Client: A phenylalanine flanked by two prolines marks this site on the Flavobacteriaceae mRNA interferase MazF. What does a nanobody need to fit there?

The target: MKKGDIMLIPFPFTNLKGTKRRPAVILYKGESDVIVSFITSKIVRGNTQDLLVQPDVANGLKKPSLIKTHKIATLETELIIGKIGAINKDQIHELNLKLKRILGL

The starting nanobody: QVQLVESGGGLVQAGGSLRLSCAASGFTVSSSIIAWFRRAPGKEREFVAAIFSVFGKTYYTDSVKGRFTISRDHAKNTVSLQMNSLRPEDTAVYYCARWRGARGLGYESAYRYWGQGTRVTVSA

Backbone model:
Amino acid sequence: MKKGDIMLIPFPFTNLKGTKRRPAVILYKGESDVIVSFITSKIVRGNTQDLLVQPDVANGLKKPSLIKTHKIATLETELIIGKIGAINKDQIHELNLKLKRILGL
Amino acid sequence: QVQLVESGGGLVQAGGSLRLSCAASGFTVSSSIIAWFRRAPGKEREFVAAIFSVFGKTYYTDSVKGRFTISRDHAKNTVSLQMNSLRPEDTAVYYCARWRGARGLGYESAYRYWGQGTRVTVSA
Repeated sequence: MKKGDIMLIPFPFTNLKGTKRRPAVILYKGESDVIVSFITSKIVRGNTQDLLVQPDVANGLKKPSLIKTHKIATLETELIIGKIGAINKDQIHELNLKLKRILGL
Repeated sequence: QVQLVESGGGLVQAGGSLRLSCAASGFTVSSSIIAWFRRAPGKEREFVAAIFSVFGKTYYTDSVKGRFTISRDHAKNTVSLQMNSLRPEDTAVYYCARWRGARGLGYESAYRYWGQGTRVTVSA
């Protein structure tokens, strides 16, 4: 897995019996962990800090989605269920610009 | 190599408190989900509490809600279980484990790396 890959992350339910899966884009691959930004299909108008991504075959998304640039997490690699696709080079570039802005770089 | 080591068990009177610690090596607790299970004499292991450190989200079985608090210390790479208002039925060996995500938190088969356990005895 590498930067720009879209991965599925399991989240446990509070009833302790099940999980749901949430997509996230890899920002950095470490030795035993990854840094990700989470993806949501809940679109908020006027949101300029997040990256809007239309679904396509290459990215594996099913709906128009936002990469939430401030929803960053470090997760153990073993938590990753699998890859569903990747964003393209232009999208990685735009993601980098948005991350620089939100992190003050 | 992934390891988990529990400590802090002991004998305590009902109504008392204990703080258990789970020291992790070979991975970072802050990027994981760590849970506490317990096994009472003659019973199977049961879920007690878990923390999804990245989001500060905690989970508890009903019988410990309001009495037990799970937390993490990133600098020490530990997860702690503060146990207040202890009851005789809390007597058990307490284990920490790392969640693998295959099933819900309540299934011990969803965990791969387990500690050796620390004994807690609550006297009447």

Consultant: That is target Phe11, which the nanobody approaches through CDR2. CDR1 lies along target Thr74 to Glu76, and CDR3 reaches target Leu16 and Glu78. Every structure and outcome here comes from computation, not from measurement. Each design is built on the incumbent, the best so far, and compared with it.

Client: What about asparagine in place of Ser31 and isoleucine in place of Leu105?

Consultant: The pair is predicted to impair binding. In CDR1, Ser31 hydrogen-bonds to target Glu76, whereas Asn31 pairs its backbone with target Thr74. Ile105 keeps leucine's contacts, so I suspect the altered CDR1 pairing, though neither mutation is isolated.

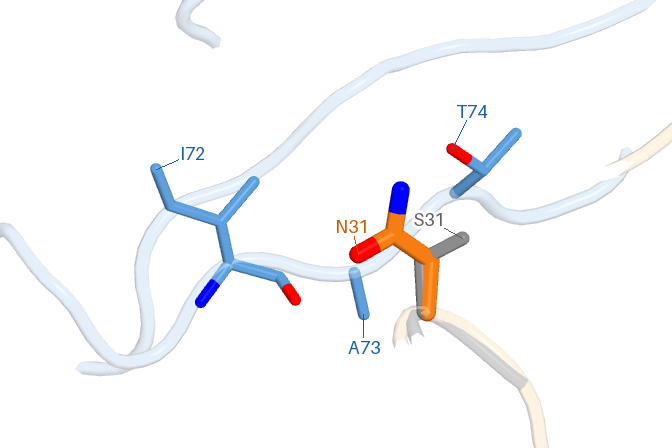
Asparagine (orange) in place of Ser31 (gray, old binder laid onto the new pose), by target Ala73 and Thr74 (blue). In every panel, a dashed line is a polar contact in that particular model; a bond that most other predictions lack is treated as absent in the text.

Client: And lysine in place of Phe27, tryptophan in place of Phe55 and tyrosine in place of Gly104?

Consultant: A large predicted loss. Of the original residues, only Phe55 in CDR2 makes substantial contact, against target Phe11 and Phe38. The design has no reliable docked structure, so the cause stays open.

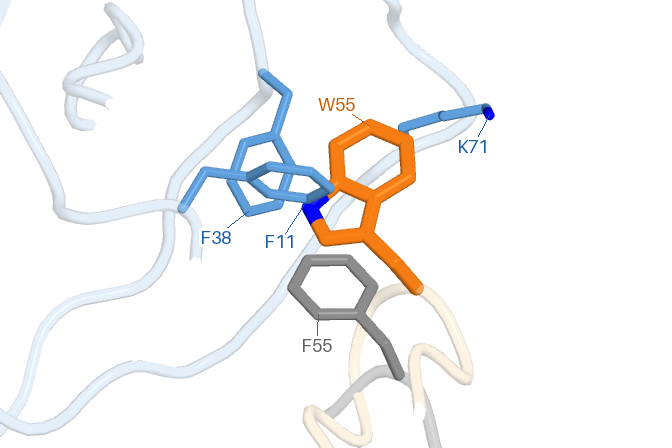
Tryptophan in place of Phe55, near target Phe11 and Phe38.

Client: Histidine in place of Lys57, with tryptophan in place of Tyr113?

Consultant: This is a poorer predicted binder. The old residues only graze target Thr14 and Glu78, respectively, and the new complex is uncertain, so contacts don't explain it.

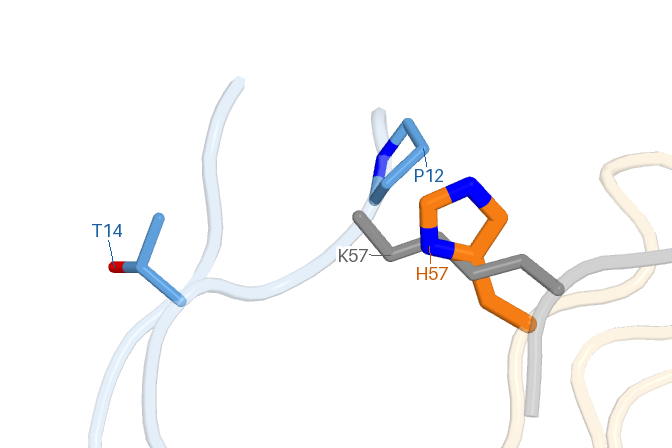
Histidine in place of Lys57, near target Pro12 and Thr14.

Client: How about isoleucine in place of Ser31, methionine in place of Phe55 and glutamate in place of Leu105?

Consultant: Expect a much weaker binder. All three CDRs change at contact positions, and no dependable pose emerges. A charge where Leu105 meets the nonpolar target Pro12 and Leu16 could be costly, but so could the other mutations.

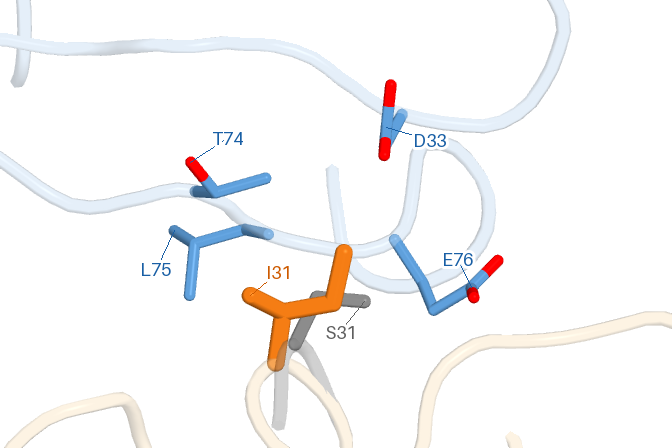
Isoleucine in place of Ser31, laid onto the earlier pose, near target Thr74, Leu75 and Glu76.

Client: Phenylalanine in place of Leu105, alone?

Consultant: It is predicted to destabilize the complex severely. This CDR3 leucine rests on target Pro12 and Leu16 and bonds to the latter's backbone. The mutant cannot be placed confidently; perhaps a rigid ring is too bulky here.

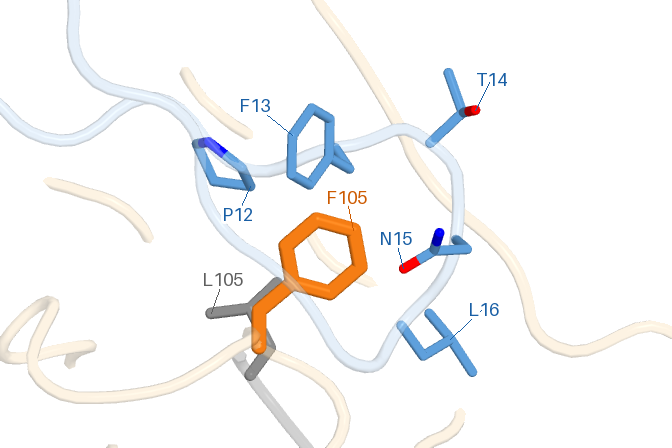
Phenylalanine in place of Leu105, near target Pro12 and Leu16.

Client: Take tyrosine in place of Phe52, proline in place of Gly101 and asparagine in place of Tyr113.

Consultant: Together they are predicted to improve binding, and this design replaces the start as incumbent. Phe52 in CDR2 touches target Phe11, Pro12 and Leu75. Tyr52 meets target Pro10, Phe11 and Phe13, and its hydroxyl allows a hydrogen bond to the Pro10 backbone. In CDR3, Pro101 settles against target Glu78 and Leu79, whereas glycine has little contact, and Asn113 has no lasting partner. The new bond and a stiffer loop may both contribute.

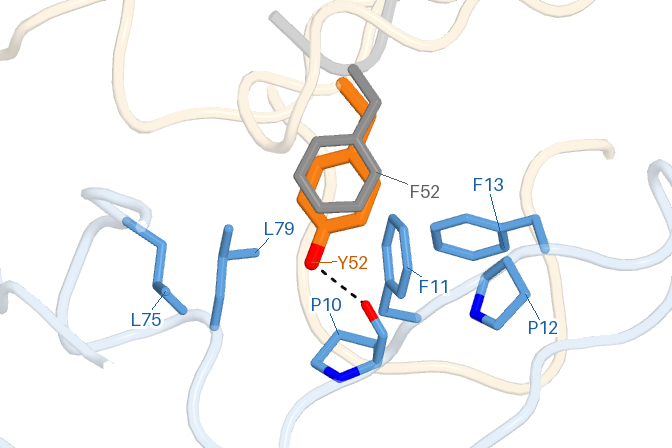
Tyrosine in place of Phe52, beside target Pro10 to Phe13.

Client: What of leucine in place of Ser32, aspartate in place of Tyr52 and glutamine in place of Lys57?

Consultant: That gives a predicted loss. Leu32 reaches target Phe11 and Leu75, but Asp52 keeps only Phe11 and Gln57 stays peripheral. The nanobody shifts, and its Ser31 loses the backbone bond to target Glu76. A carboxylate probably suits this nonpolar patch poorly.

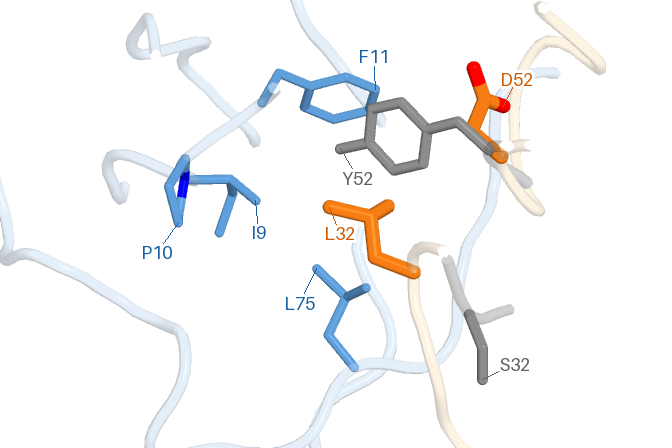
Aspartate in place of Tyr52 and leucine in place of Ser32, with the old binder laid onto the new pose, near target Phe11 and Leu75.

Client: Serine in place of Arg98?

Consultant: A predicted gain, and it is carried forward. Arg98 in CDR3 forms salt bridges with target Glu76 and Glu78; serine has no steady contact. However, binder Ser32 now hydrogen-bonds to Glu76, and Pro101 trades Glu78 for target Ile81. Removing the long side chain may let its neighbors settle, so a salt bridge need not be a net benefit.

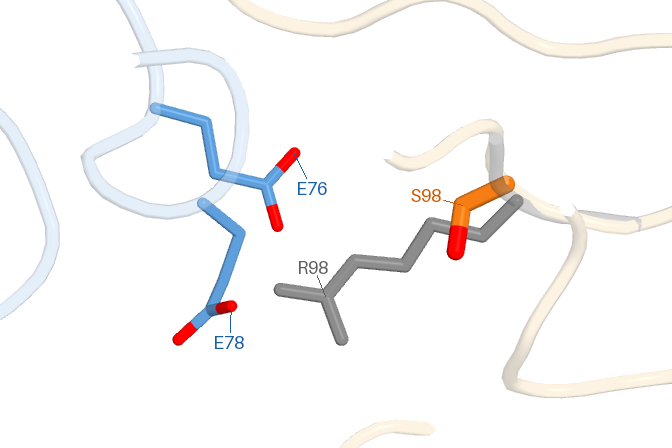
Serine in place of Arg98, near target Glu76 and Glu78.

Client: Glutamate in place of Gly104?

Consultant: It is predicted to impair binding greatly. Glycine just brushes target Leu16 to Gly18. Glutamate leans on target Lys17, but binder Arg100 loses its salt bridge to target Glu78, and Pro101 leaves target Pro10. CDR3 may depend on glycine's backbone freedom.

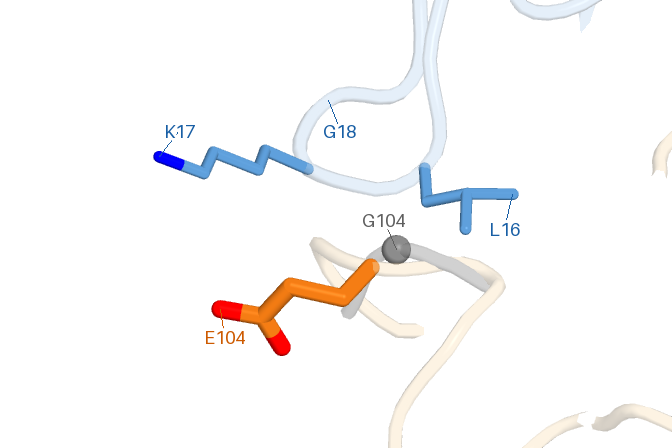
Glutamate in place of Gly104, beside target Leu16, Lys17 and Gly18.

Client: Suppose we put alanine in place of Ser31 and tyrosine in place of Asn113.

Consultant: Predicted binding is essentially unchanged, so the incumbent stays. Ala31 keeps the backbone bond to target Glu76, and Tyr113 hydrogen-bonds to target Glu78. Binder Ser32 loses its bond to Glu76, so gains and losses may cancel.

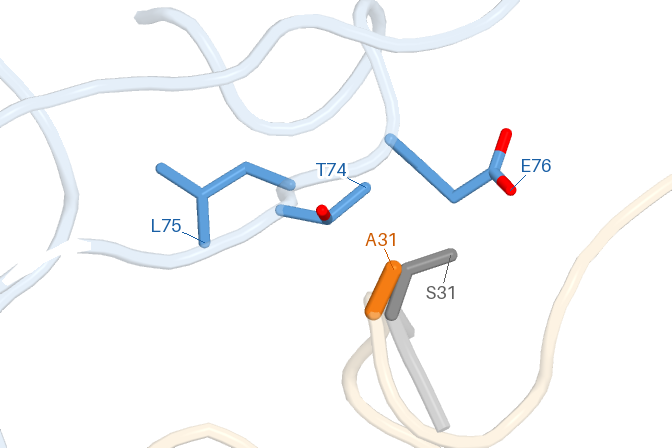
Alanine in place of Ser31, beside target Thr74, Leu75 and Glu76.

Client: Tyrosine in place of Phe55?

Consultant: This design is expected to be a weaker binder. The ring keeps target Phe11 but loses target Phe38, and the salt bridge from binder Arg100 disappears. The hydroxyl seems ill suited to this aromatic patch.

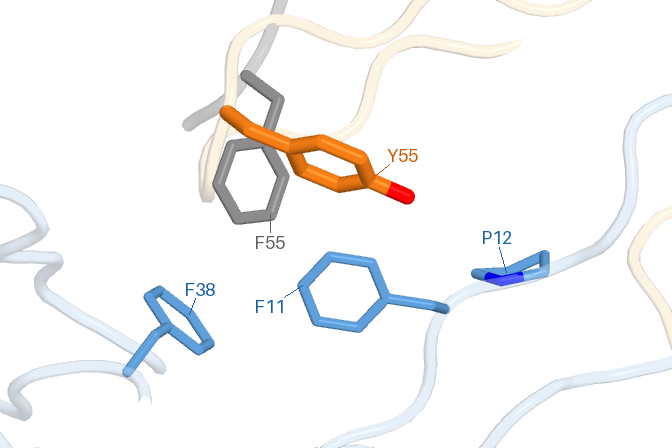
Tyrosine in place of Phe55, near target Phe11 and Phe38.

Client: And tryptophan in place of both Pro101 and Tyr107?

Consultant: The predicted loss is large. Pro101 fits against target Pro10, Leu79 and Ile81, and Tyr107 against target Lys17. Two big rings may crowd CDR3, though without a trustworthy pose that is conjecture.

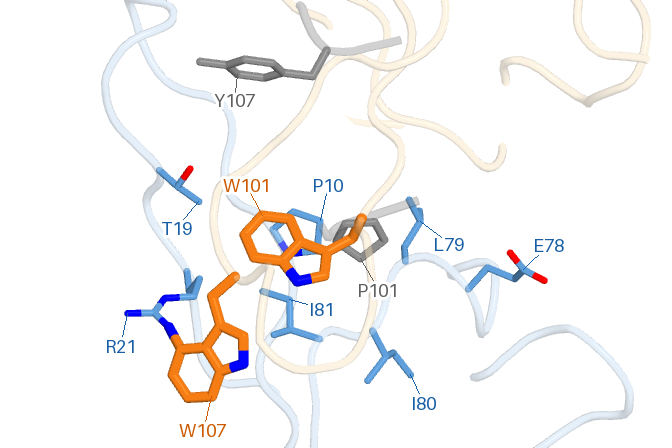
Tryptophan in place of Pro101 and Tyr107, with target Pro10, Leu79 and Ile81.

Client: Valine in place of Ile33, with leucine in place of Phe55?

Consultant: A far poorer predicted binder. Val33 in CDR1 keeps target Leu79 but loses Pro12, while Leu55 keeps target Phe11 but loses Phe38. Both remain hydrophobic, which suggests that reach and shape matter too.

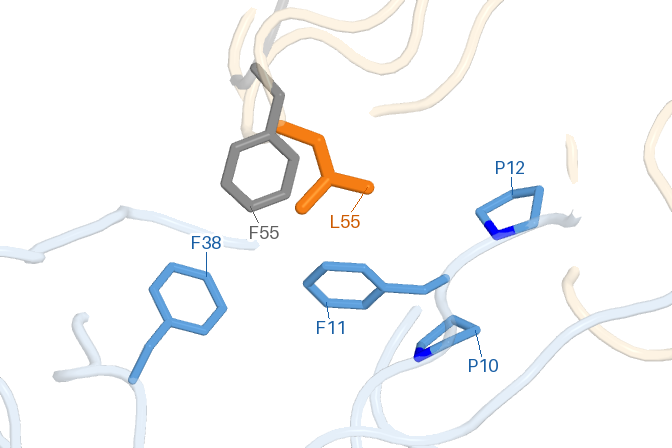
Leucine in place of Phe55, near target Phe11 and Phe38.

Client: What happens with alanine in place of both Ser31 and Ser32?

Consultant: They are predicted to stabilize the complex, and both join the incumbent. Ala31 retains the backbone bond to target Glu76 and adds contact with target Thr74. Ala32 gives up serine's bond to Glu76, but binder Phe27 now lies against that glutamate and the Thr28 backbone bonds to it. Small nonpolar side chains may seat CDR1 better.

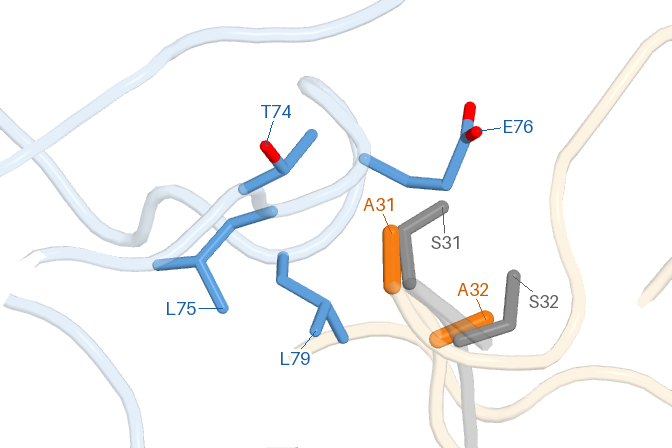
Alanine in place of Ser31 and Ser32, near target Thr74, Glu76 and Leu79.

Client: Tryptophan in place of Tyr59?

Consultant: The prediction is about level, so tyrosine stays. Either CDR2 residue hydrogen-bonds to the backbone of target Phe13. Tryptophan adds target Pro12 and Leu16, perhaps offset by binder Ile33 and Trp99 losing touch with Phe13.

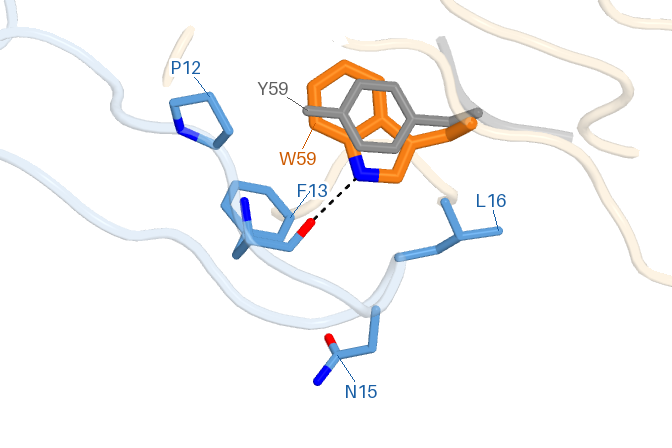
Tryptophan in place of Tyr59, near target Pro12, Phe13 and Leu16.

Client: Phenylalanine in place of Gly106 and glutamate in place of Tyr107?

Consultant: They are predicted to impair binding sharply. Phe106 touches target Leu16 and Lys17 but lacks glycine's backbone bond to Leu16. Despite its opposite charge, Glu107 fails to hold that lysine as tyrosine does. Either loss could loosen CDR3.

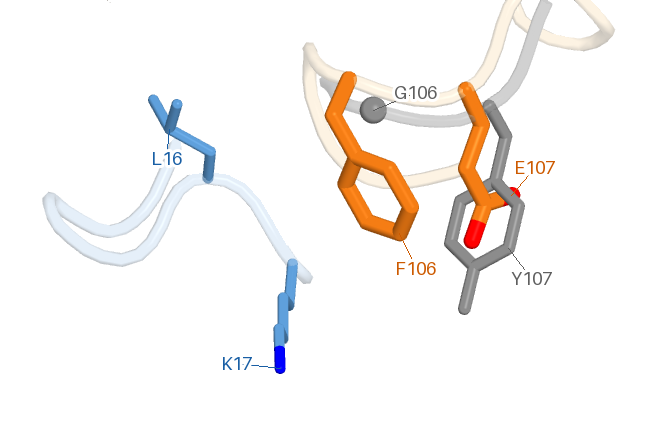
Phenylalanine in place of Gly106 and glutamate in place of Tyr107, by target Leu16 and Lys17.

Client: How about arginine in place of Ala32, tryptophan in place of Phe55 and tyrosine in place of Trp99?

Consultant: The result is a predicted loss. Arg32 gains a salt bridge to target Glu76, while binder Phe27 loses its contact there. Trp55 keeps phenylalanine's partners, but Tyr99 in CDR3 retains only target Phe13, dropping Pro10 and Leu79. Lost packing may outweigh the charge pair.

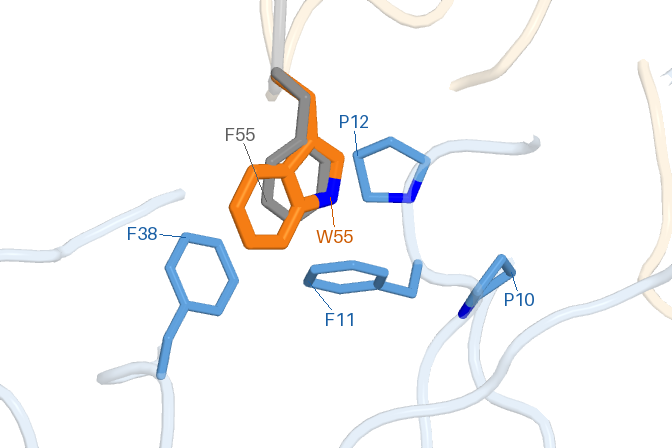
Tryptophan in place of Phe55, near target Phe11, Pro12 and Phe38.

Client: Which design comes out best, and what does this target want?

Consultant: The incumbent, carrying Ala31, Ala32, Tyr52, Ser98, Pro101 and Asn113, is a far better predicted binder than the start, with a confidently modelled interface.

Its sequence: QVQLVESGGGLVQAGGSLRLSCAASGFTVSAAIIAWFRRAPGKEREFVAAIYSVFGKTYYTDSVKGRFTISRDHAKNTVSLQMNSLRPEDTAVYYCASWRPARGLGYESAYRNWGQGTRVTVSA

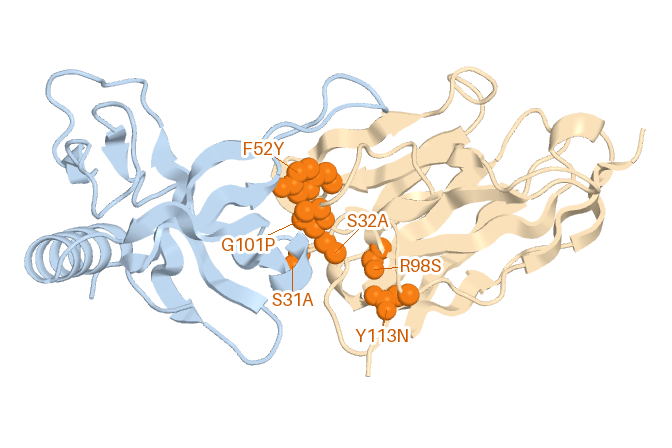
The final complex, target pale blue and binder pale orange, with side chains that differ from the start as orange spheres.

Consultant: The predictions favor aromatic cover over target Pro10 to Phe13. Binder Tyr52 and Tyr59 bond to that backbone, Phe55 extends to target Phe38, and Trp99, Ile33 and Pro101 gather around target Leu79. On either side, they favor backbone pairing: a small residue at binder position 31 against target Glu76, and binder Leu105 and Gly106 against target Leu16. Binder Tyr107 rests on target Lys17, and Arg100 pairs with target Glu78.

They disfavor a ring at binder position 105, a hydroxyl on Phe55 and glutamate at 104, and they prefer serine to arginine at 98. Less certainly, since the mutations come in groups, they discourage charge on the nonpolar patch, extra bulk at 101 or 106, and smaller side chains at 33, 55 or 99.